The target is the Holliday junction branch migration complex subunit RuvA, from an unclassified Chloroflexota bacterium.

Target sequence: MPREASGSRSRGHFVIARVSGEVIARANDHVVVDVRGVGYKVFVPRHPAGDIVQLHTHHVVREDAQQLYGFETREELALFEMLIGVSGVGPKAAMSILSVARPAQVAAAIASGDVAALSRAPGVGKKTAERLIVDLKSKVSRGGPEREPMGVVIDDEAAAALQALGYSASEALAALRGVPPVGAASTEERVTSALRAAGRTAVAGR

Starting minibinder: SDEEDDEELSEEEKERLLRMLNEVMRARYRRMMALAKSPEERRERRERHRIALRLLTAMVKRLMARGKRKEILELLEALAQ

Modelled complex:
Amino acid sequence: MPREASGSRSRGHFVIARVSGEVIARANDHVVVDVRGVGYKVFVPRHPAGDIVQLHTHHVVREDAQQLYGFETREELALFEMLIGVSGVGPKAAMSILSVARPAQVAAAIASGDVAALSRAPGVGKKTAERLIVDLKSKVSRGGPEREPMGVVIDDEAAAALQALGYSASEALAALRGVPPVGAASTEERVTSALRAAGRTAVAGR
Amino acid sequence: SDEEDDEELSEEEKERLLRMLNEVMRARYRRMMALAKSPEERRERRERHRIALRLLTAMVKRLMARGKRKEILELLEALAQ
Repeated sequence: MPREASGSRSRGHFVIARVSGEVIARANDHVVVDVRGVGYKVFVPRHPAGDIVQLHTHHVVREDAQQLYGFETREELALFEMLIGVSGVGPKAAMSILSVARPAQVAAAIASGDVAALSRAPGVGKKTAERLIVDLKSKVSRGGPEREPMGVVIDDEAAAALQALGYSASEALAALRGVPPVGAASTEERVTSALRAAGRTAVAGR
Repeated sequence: SDEEDDEELSEEEKERLLRMLNEVMRARYRRMMALAKSPEERRERRERHRIALRLLTAMVKRLMARGKRKEILELLEALAQ
């Protein structure tokens, strides 16, 4: 019986937050990532484009199961965790939604009450879409169009590096707008391209 | 047919590339600190520099493990701008 699990800092609780390695197997709903000789089965909403991946993970540890759900961006992970927090919405439904829509599109559909948009996800019916809207609409609408739904900045490793280098959040976003997204280019390539773009705009005050 | 050597980098080359990163980051640090207007801003910029150096060092090490010398040099050049 887990009594110390609610404490969150006790020993004997391991959370895998990220896996990085070579994709050595691909199945319909998961990949196997080789991490220094250990193959991790990671459920994904879409197969990564490349053979070398870095996935942010949601780690489910139960007495009868251990499962990893993996995402190319922290934004996708954050949305996945928000979706599965809704009663009646499990990992399969959340993964299905993320397989057909980007986080901003999902947030917009929830904010506007767009049942049809959410129901386009395989295995997500009208009842599930309506529950998502009811439970999450206030969360995504609280800040209006100018605020992020969860109030938490979703960290992209490239965006984090740019901000640490002294770019504002808006400057980092602008520099990354013109580069390939996570999954289509490495973090290193994205940072290099973004720095070149930022340098061409002659950012004052650097 | 690339002219650069994509085979494993020697330990000497890895050390040289990391020294180059530190030199570029030190120059950026001096510029960032020169712009700080208060003790609070100075502390914030110092912390950001520490984070940036950790992130960029990790990136350069990943590229070194894959023998990507050209990509490392491109990143360093972009940082130097």

All structures here are computed, and each mutation's effect is inferred from how a model rates the predicted interface, not from measurement.

## Variant 1

Q: What does E3A/M32S do to the starting binder?

A: It ranks better and becomes the best design so far. Position 3, in a loop, has no lasting contact with the target as either Glu or Ala. On helix 1, Met32 grazes the target's Leu165 and Gly166, whereas the small, polar Ser32 grazes Arg206. Such faint contacts do not explain the gain, and neither mutation can be credited alone.

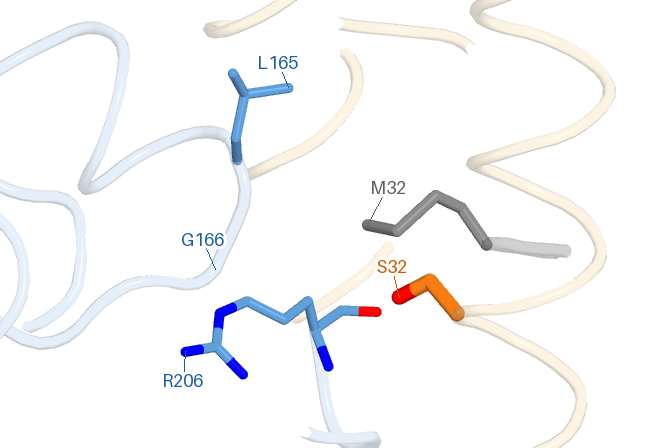
M32S near the target's Leu165, Gly166 and Arg206, with the old side chain gray, the new one orange and target residues blue. In every panel, a dashed line is a polar contact in that particular model; only those that persist from model to model count as bonds in the text.

## Variant 2

Q: How does the binder fare with R48D/L63E/E74A?

A: It is a poorer predicted binder, so the mutations are dropped. On helix 2, Asp48 rests against the target's Ala164 as arginine did, but Glu63 puts a negative charge beside the target's Glu188, where leucine simply packed. Position 74, on helix 3, stays marginal. The binder's Leu75 gains packing, but its Met59 and Arg62 both lose Glu188, in the latter case a salt bridge. Charge repulsion is a plausible cause, though it is not isolated.

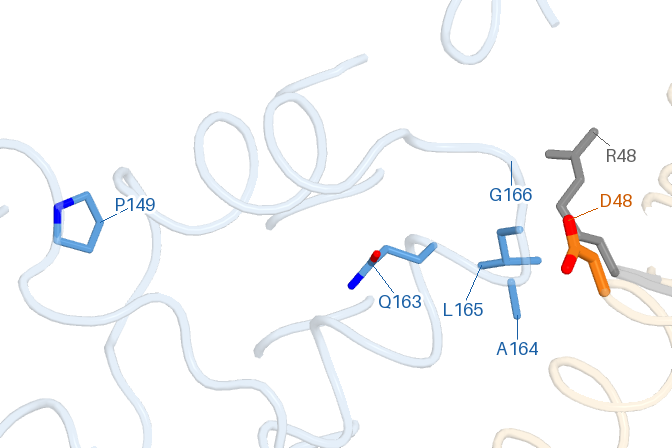
R48D with the target's Gln163, Ala164, Leu165 and Gly166.

## Variant 3

Q: What follows from the charge reversal E71K on helix 3?

A: The modelled interface improves, and Lys71 is carried forward. Glu71 makes no steady contact in the preceding design, and in the starting one it lies near the like-charged Glu189 of the target. Lysine packs against Glu189 and forms a salt bridge with it. That pairing probably accounts for the gain, even though the binder's Met59 loses touch with the target's Thr187.

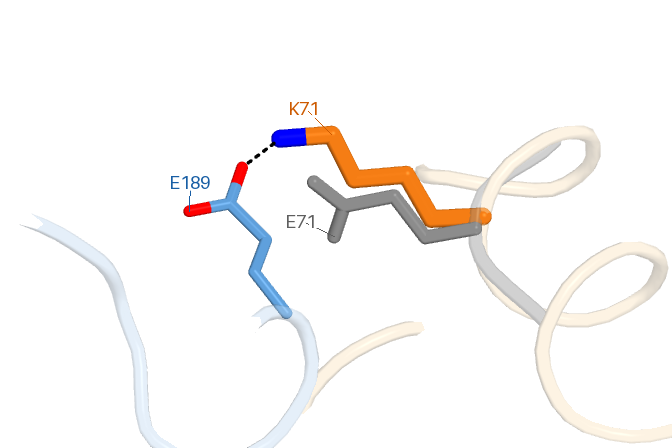
E71K beside the target's Glu189.

## Variant 4

Q: Does L18M/L35A, on helix 1, make a difference?

A: The variant ranks about the same and is not kept. Neither position holds a steady contact with the target before or after. The binder shifts its pose, but these two leucines appear to matter little to the predicted interface.

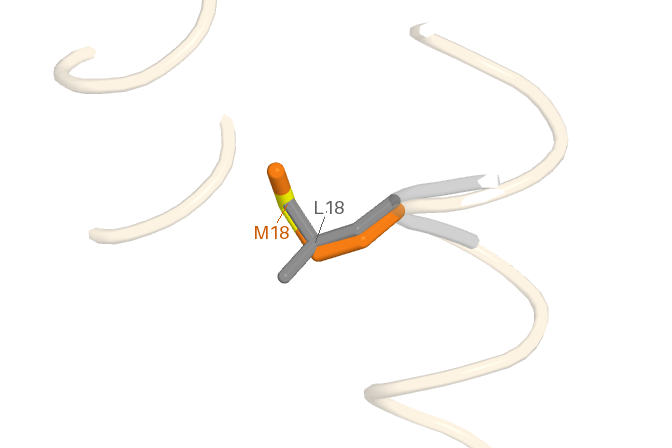
L18M, with no target residue close enough to be drawn.

## Variant 5

Q: What about I51L on helix 2?

A: The prediction is essentially unchanged, so Ile51 stays. Leucine keeps isoleucine's contact with the target's Ala164 and adds Val152, while the binder's Met59 regains Thr187. The two side chains are alike in size and hydrophobicity, and either seems to serve here.

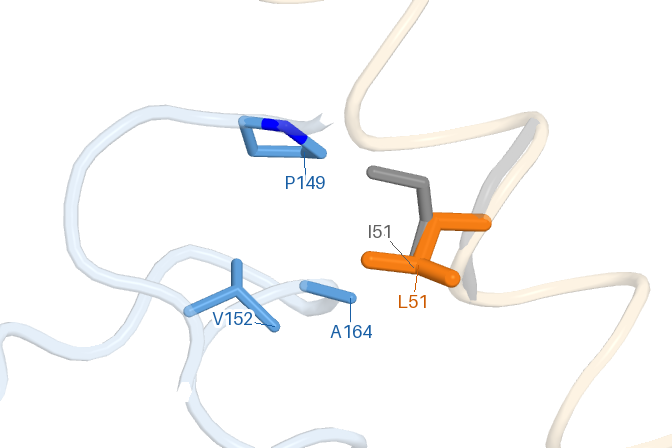
I51L with the target's Pro149, Val152 and Ala164, the old binder laid onto the new pose.

## Variant 6

Q: How does K71H on helix 3 compare with the best design so far?

A: It comes out level, and lysine is retained. Histidine gives up the salt bridge to the target's Glu189 but packs against Glu188, Glu189 and Thr192, hydrogen bonding to Thr192 and the Glu188 backbone. The binder's Glu74 also meets the target's Arg196. These contacts may compensate for the lost charge pair.

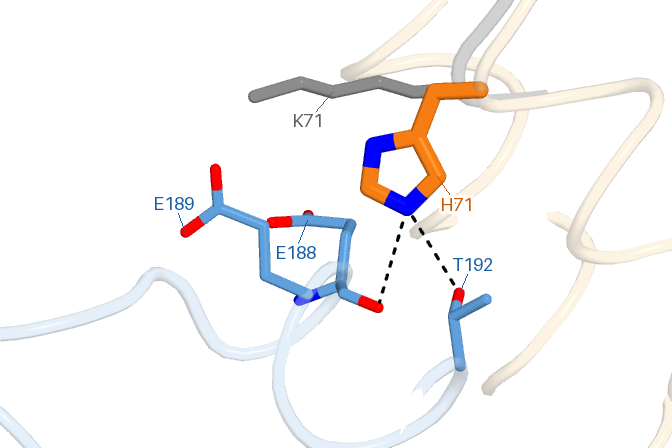
K71H among the target's Glu188, Glu189 and Thr192.

## Variant 7

Q: What is the effect of L55F/E74L?

A: The variant is less likely to bind, by the model, and is set aside. On helix 2, Phe55 keeps leucine's contacts with the target's Ala160 and Ala161 and adds Glu157. Position 74, on helix 3, still only brushes Thr192 and Arg196. The pose shifts, and the binder loses the packing of Arg28 on the target's Leu165 and of Lys71 on Glu189. A rigid ring may fit this spot awkwardly, though E74L could share the blame.

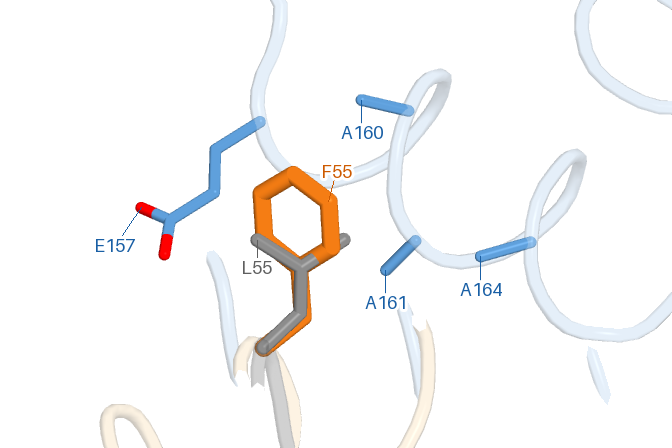
L55F with the target's Glu157, Ala160, Ala161 and Ala164, the old binder laid onto the new pose.

## Variant 8

Q: What happens with L75I/A78S on helix 3?

A: It ranks far worse and is discarded. Beforehand, Leu75 lightly touches the target's Val191, Thr192 and Leu195, and Ala78 packs against Leu195. Afterwards the model cannot place the binder reliably, so there are no new contacts to interpret. Serine brings a hydroxyl to a hydrophobic contact and isoleucine branches close to the helix backbone, so either might disturb the fit.

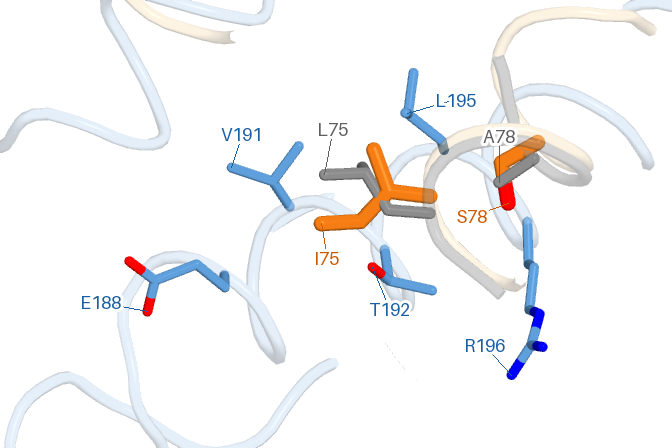
A78S/L75I near the target's Val191, Thr192 and Leu195, the variant laid onto the earlier design's pose.

## Variant 9

Q: Where does R48L/L56M/M59W, all on helix 2, leave the design?

A: It comes out far behind in the prediction, and none of it is kept. Leu48 still meets the target's Ala164, but Met56 only grazes Ala161 and Leu165, whereas leucine packed against Leu165. Trp59 keeps Glu188 and Val191 while trading Glu157 for Ala161 and Thr187. Nearby, the binder's Leu55 loses Ala160, Leu63 loses Glu188, and Arg62 loses its salt bridge to Glu157. The bulky tryptophan may displace its neighbours, and looser packing at 56 may add to the cost.

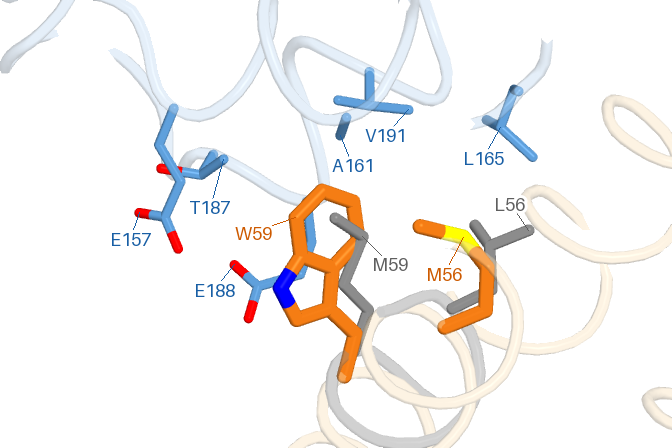
M59W/L56M with the target's Glu157, Ala161, Leu165, Glu188 and Val191.

## Variant 10

Q: What does the model make of R28Y on helix 1?

A: It ranks much as before, so Arg28 remains. Both side chains pack against the target's Leu165. Tyrosine also hydrogen bonds to that residue's backbone, and both packs and hydrogen bonds with Arg206. The binder's Leu35 and Arg45 reach Gly205 and Arg206, respectively. These additions lie mostly on the target's terminal loop, and the contacts do not explain why they bring no gain.

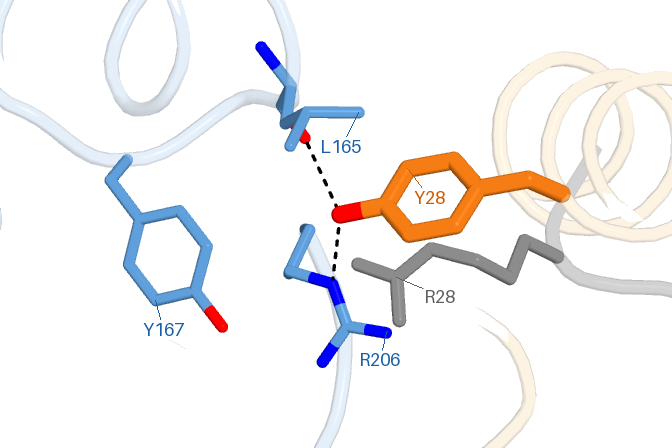
R28Y with the target's Leu165, Tyr167 and Arg206.

## Variant 11

Q: How does helix 2 respond to H49G/R62T/L63M?

A: The modelled interface deteriorates sharply, and the variant is dropped. Arg62 forms salt bridges with the target's Glu157 and Glu188, while the short, neutral Thr62 hardly reaches Glu188. Met63 preserves leucine's packing on Glu188, and Gly49 loses histidine's faint contact with Ala164. As the pose shifts, the binder's Met59 loses Glu157 and Lys71 stops packing on Glu189, although Leu35 gains Gly205 and Glu74 pairs with Arg196. The missing arginine is the likeliest cause, but glycine may also weaken the helix.

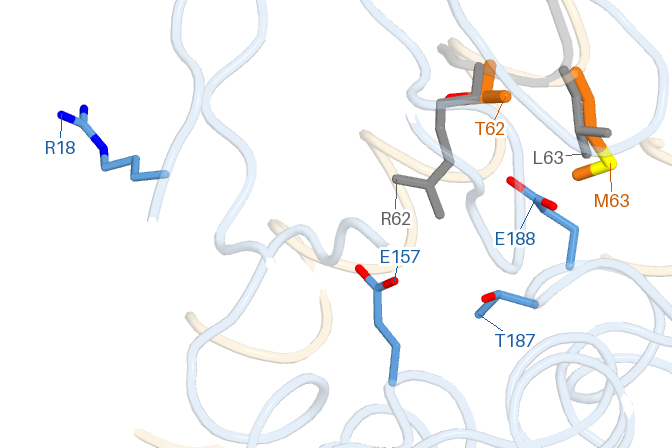
R62T/L63M with the target's Glu157, Thr187 and Glu188.

## Variant 12

Q: What comes of L55V/L75M?

A: This is a much poorer predicted binder and is not carried forward. On helix 2, Leu55 packs against the target's Ala160 and Ala161, but the shorter valine only skims Ala161. On helix 3, Met75 packs against Glu188 in place of leucine's light contacts with Val191, Thr192 and Leu195. Both mutations reduce contact with hydrophobic target residues, so either could be responsible.

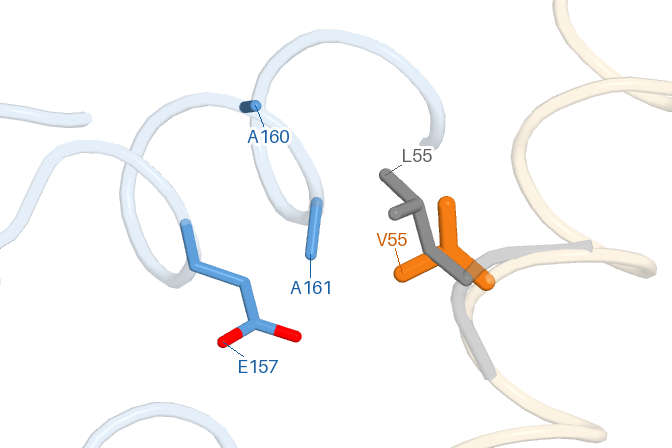
L55V facing the target's Glu157, Ala160 and Ala161.

## Variant 13

Q: How does L35A/L55M/L56F fare?

A: It comes out ahead in the prediction and is now the best design so far. On helix 2, Met55 keeps leucine's contacts with the target's Ala160 and Ala161. Phe56 spans Ala161, Leu165 and Val191, where leucine packed only on Leu165. On helix 1, Ala35 gains a contact with Gly205. The binder's Ile51 loses Ala164, and its Ala52 loses Leu165. Fuller hydrophobic packing by Phe56 is a reasonable explanation, but no variant tests that mutation alone.

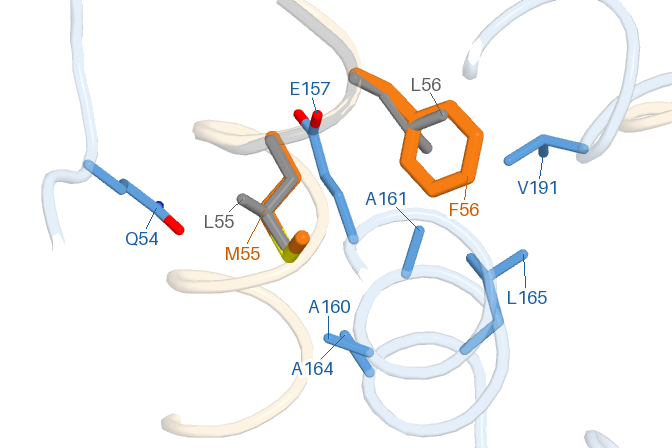
L55M/L56F with the target's Ala160, Ala161, Leu165 and Val191, the old binder laid onto the new pose.

## Variant 14

Q: What does R26E/E74D/L76I do?

A: The ranking holds about steady, and the mutations are not adopted. Position 26 on helix 1 and position 76 on helix 3 have no lasting target contact in either form. Asp74, also on helix 3, packs and forms a salt bridge with the target's Arg196, which glutamate only brushed. The new pair brings no net benefit in this combination.

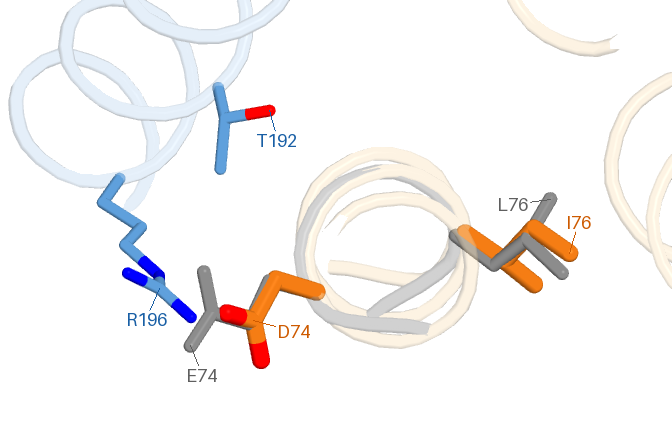
E74D/L76I with the target's Thr192 and Arg196, the old binder laid onto the new pose.

## Variant 15

Q: Does R54Y on helix 2 alter the prediction?

A: The variant is about as likely to bind, by the model, and Arg54 stays. The pose shifts, but neither arginine nor tyrosine touches the target consistently, which may be why a ring can replace the charge with so little effect.

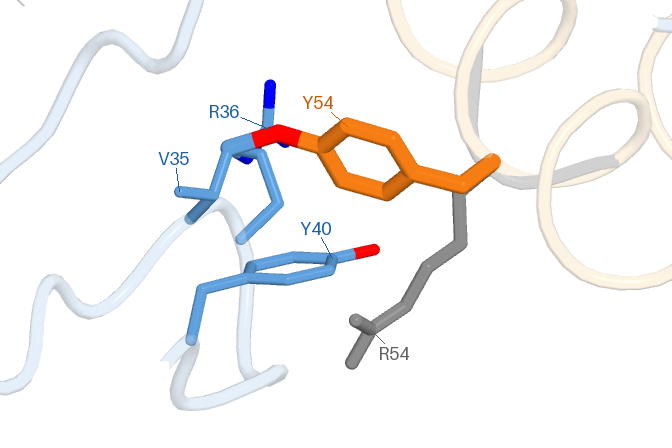
R54Y with the target's Val35, Arg36 and Tyr40, the old binder laid onto the new pose.

## Variant 16

Q: What is the result of M59Y on helix 2?

A: It ranks worse, so methionine is kept. Met59 packs against the target's Glu188 and Val191. Tyrosine retains Glu188 and adds Glu157, Ala161 and Thr187, but loses Val191. Together with the earlier tryptophan variant, this suggests that the site suits a slim, flexible chain better than a large ring, even one that touches more of the target.

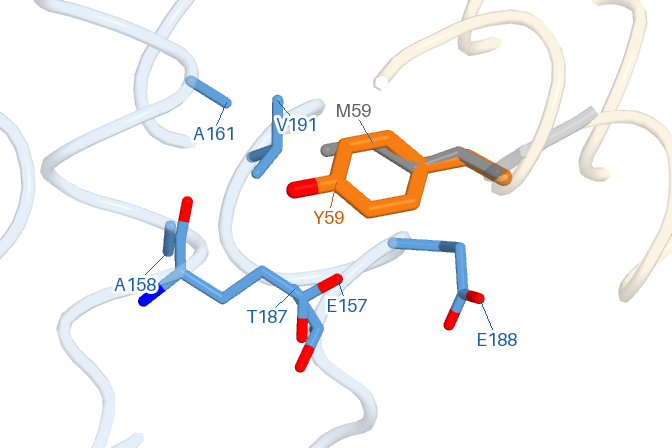
M59Y among the target's Glu157, Ala161, Thr187, Glu188 and Val191.

## Variant 17

Q: What does E74D on helix 3 do by itself?

A: It makes no appreciable difference to the ranking, and Glu74 stays. Aspartate again forms a salt bridge with the target's Arg196, replacing glutamate's faint contacts with Thr192 and Arg196. The pair may be too exposed to water to add much.

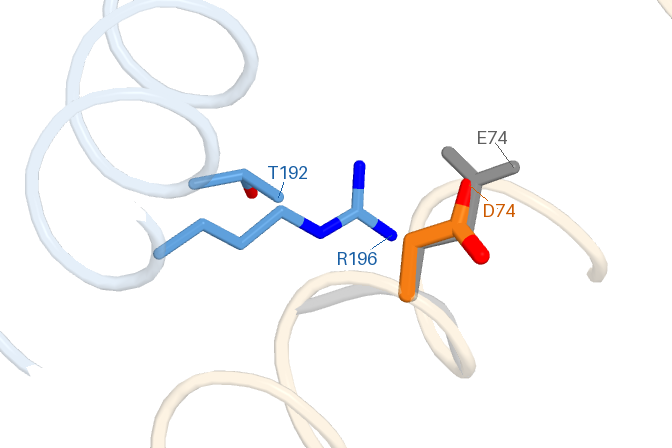
E74D with the target's Thr192 and Arg196, the old binder laid onto the new pose.

## The resulting design

Variant 13 is the best overall. It carries E3A/M32S/L35A/L55M/L56F/E71K and ranks far better than the starting binder, with a confidently predicted interface.

Final sequence: SDAEDDEELSEEEKERLLRMLNEVMRARYRRSMAAAKSPEERRERRERHRIALRMFTAMVKRLMARGKRKKILELLEALAQ

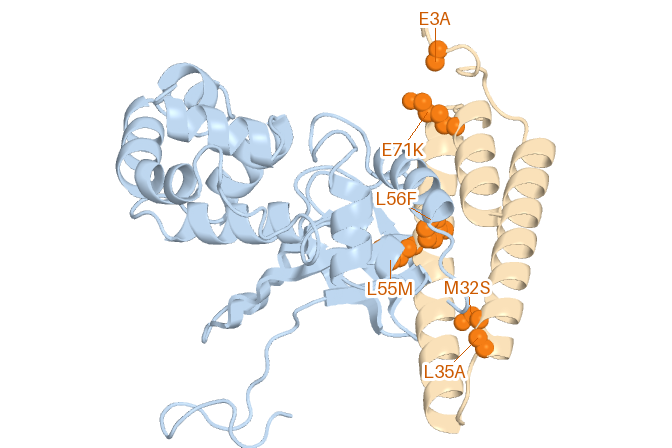
The whole final complex, with the target pale blue, the binder pale orange and side chains that differ from the start as orange spheres.

## What this target wants from a binder

The predictions favor close hydrophobic packing on the target's Ala160, Ala161, Leu165, Val191 and Leu195. Binder helix 2 supplies leucine or methionine at 55, a large hydrophobic residue such as phenylalanine at 56, and flexible methionine at 59. Helix 3 contributes Leu75 against Thr192, Ala78 against Leu195, and Leu79 against Leu165 and Leu195.

They also favor complementing the target's acidic residues. The binder's Arg62 bridges Glu157 and Glu188, with nonpolar Leu63 beside it. Position 71 suits lysine paired with Glu189, or a hydrogen-bonding histidine. Additional contacts with the target's Arg196 or Arg206 do not reliably improve the ranking.

The clearest thing to avoid, by the model, is a large ring at binder position 59. Other warnings come from combined mutations and are less certain: an acid at 63, loss of Arg62, valine or phenylalanine at 55, methionine at 56, replacement of Leu75, and a polar residue at 78.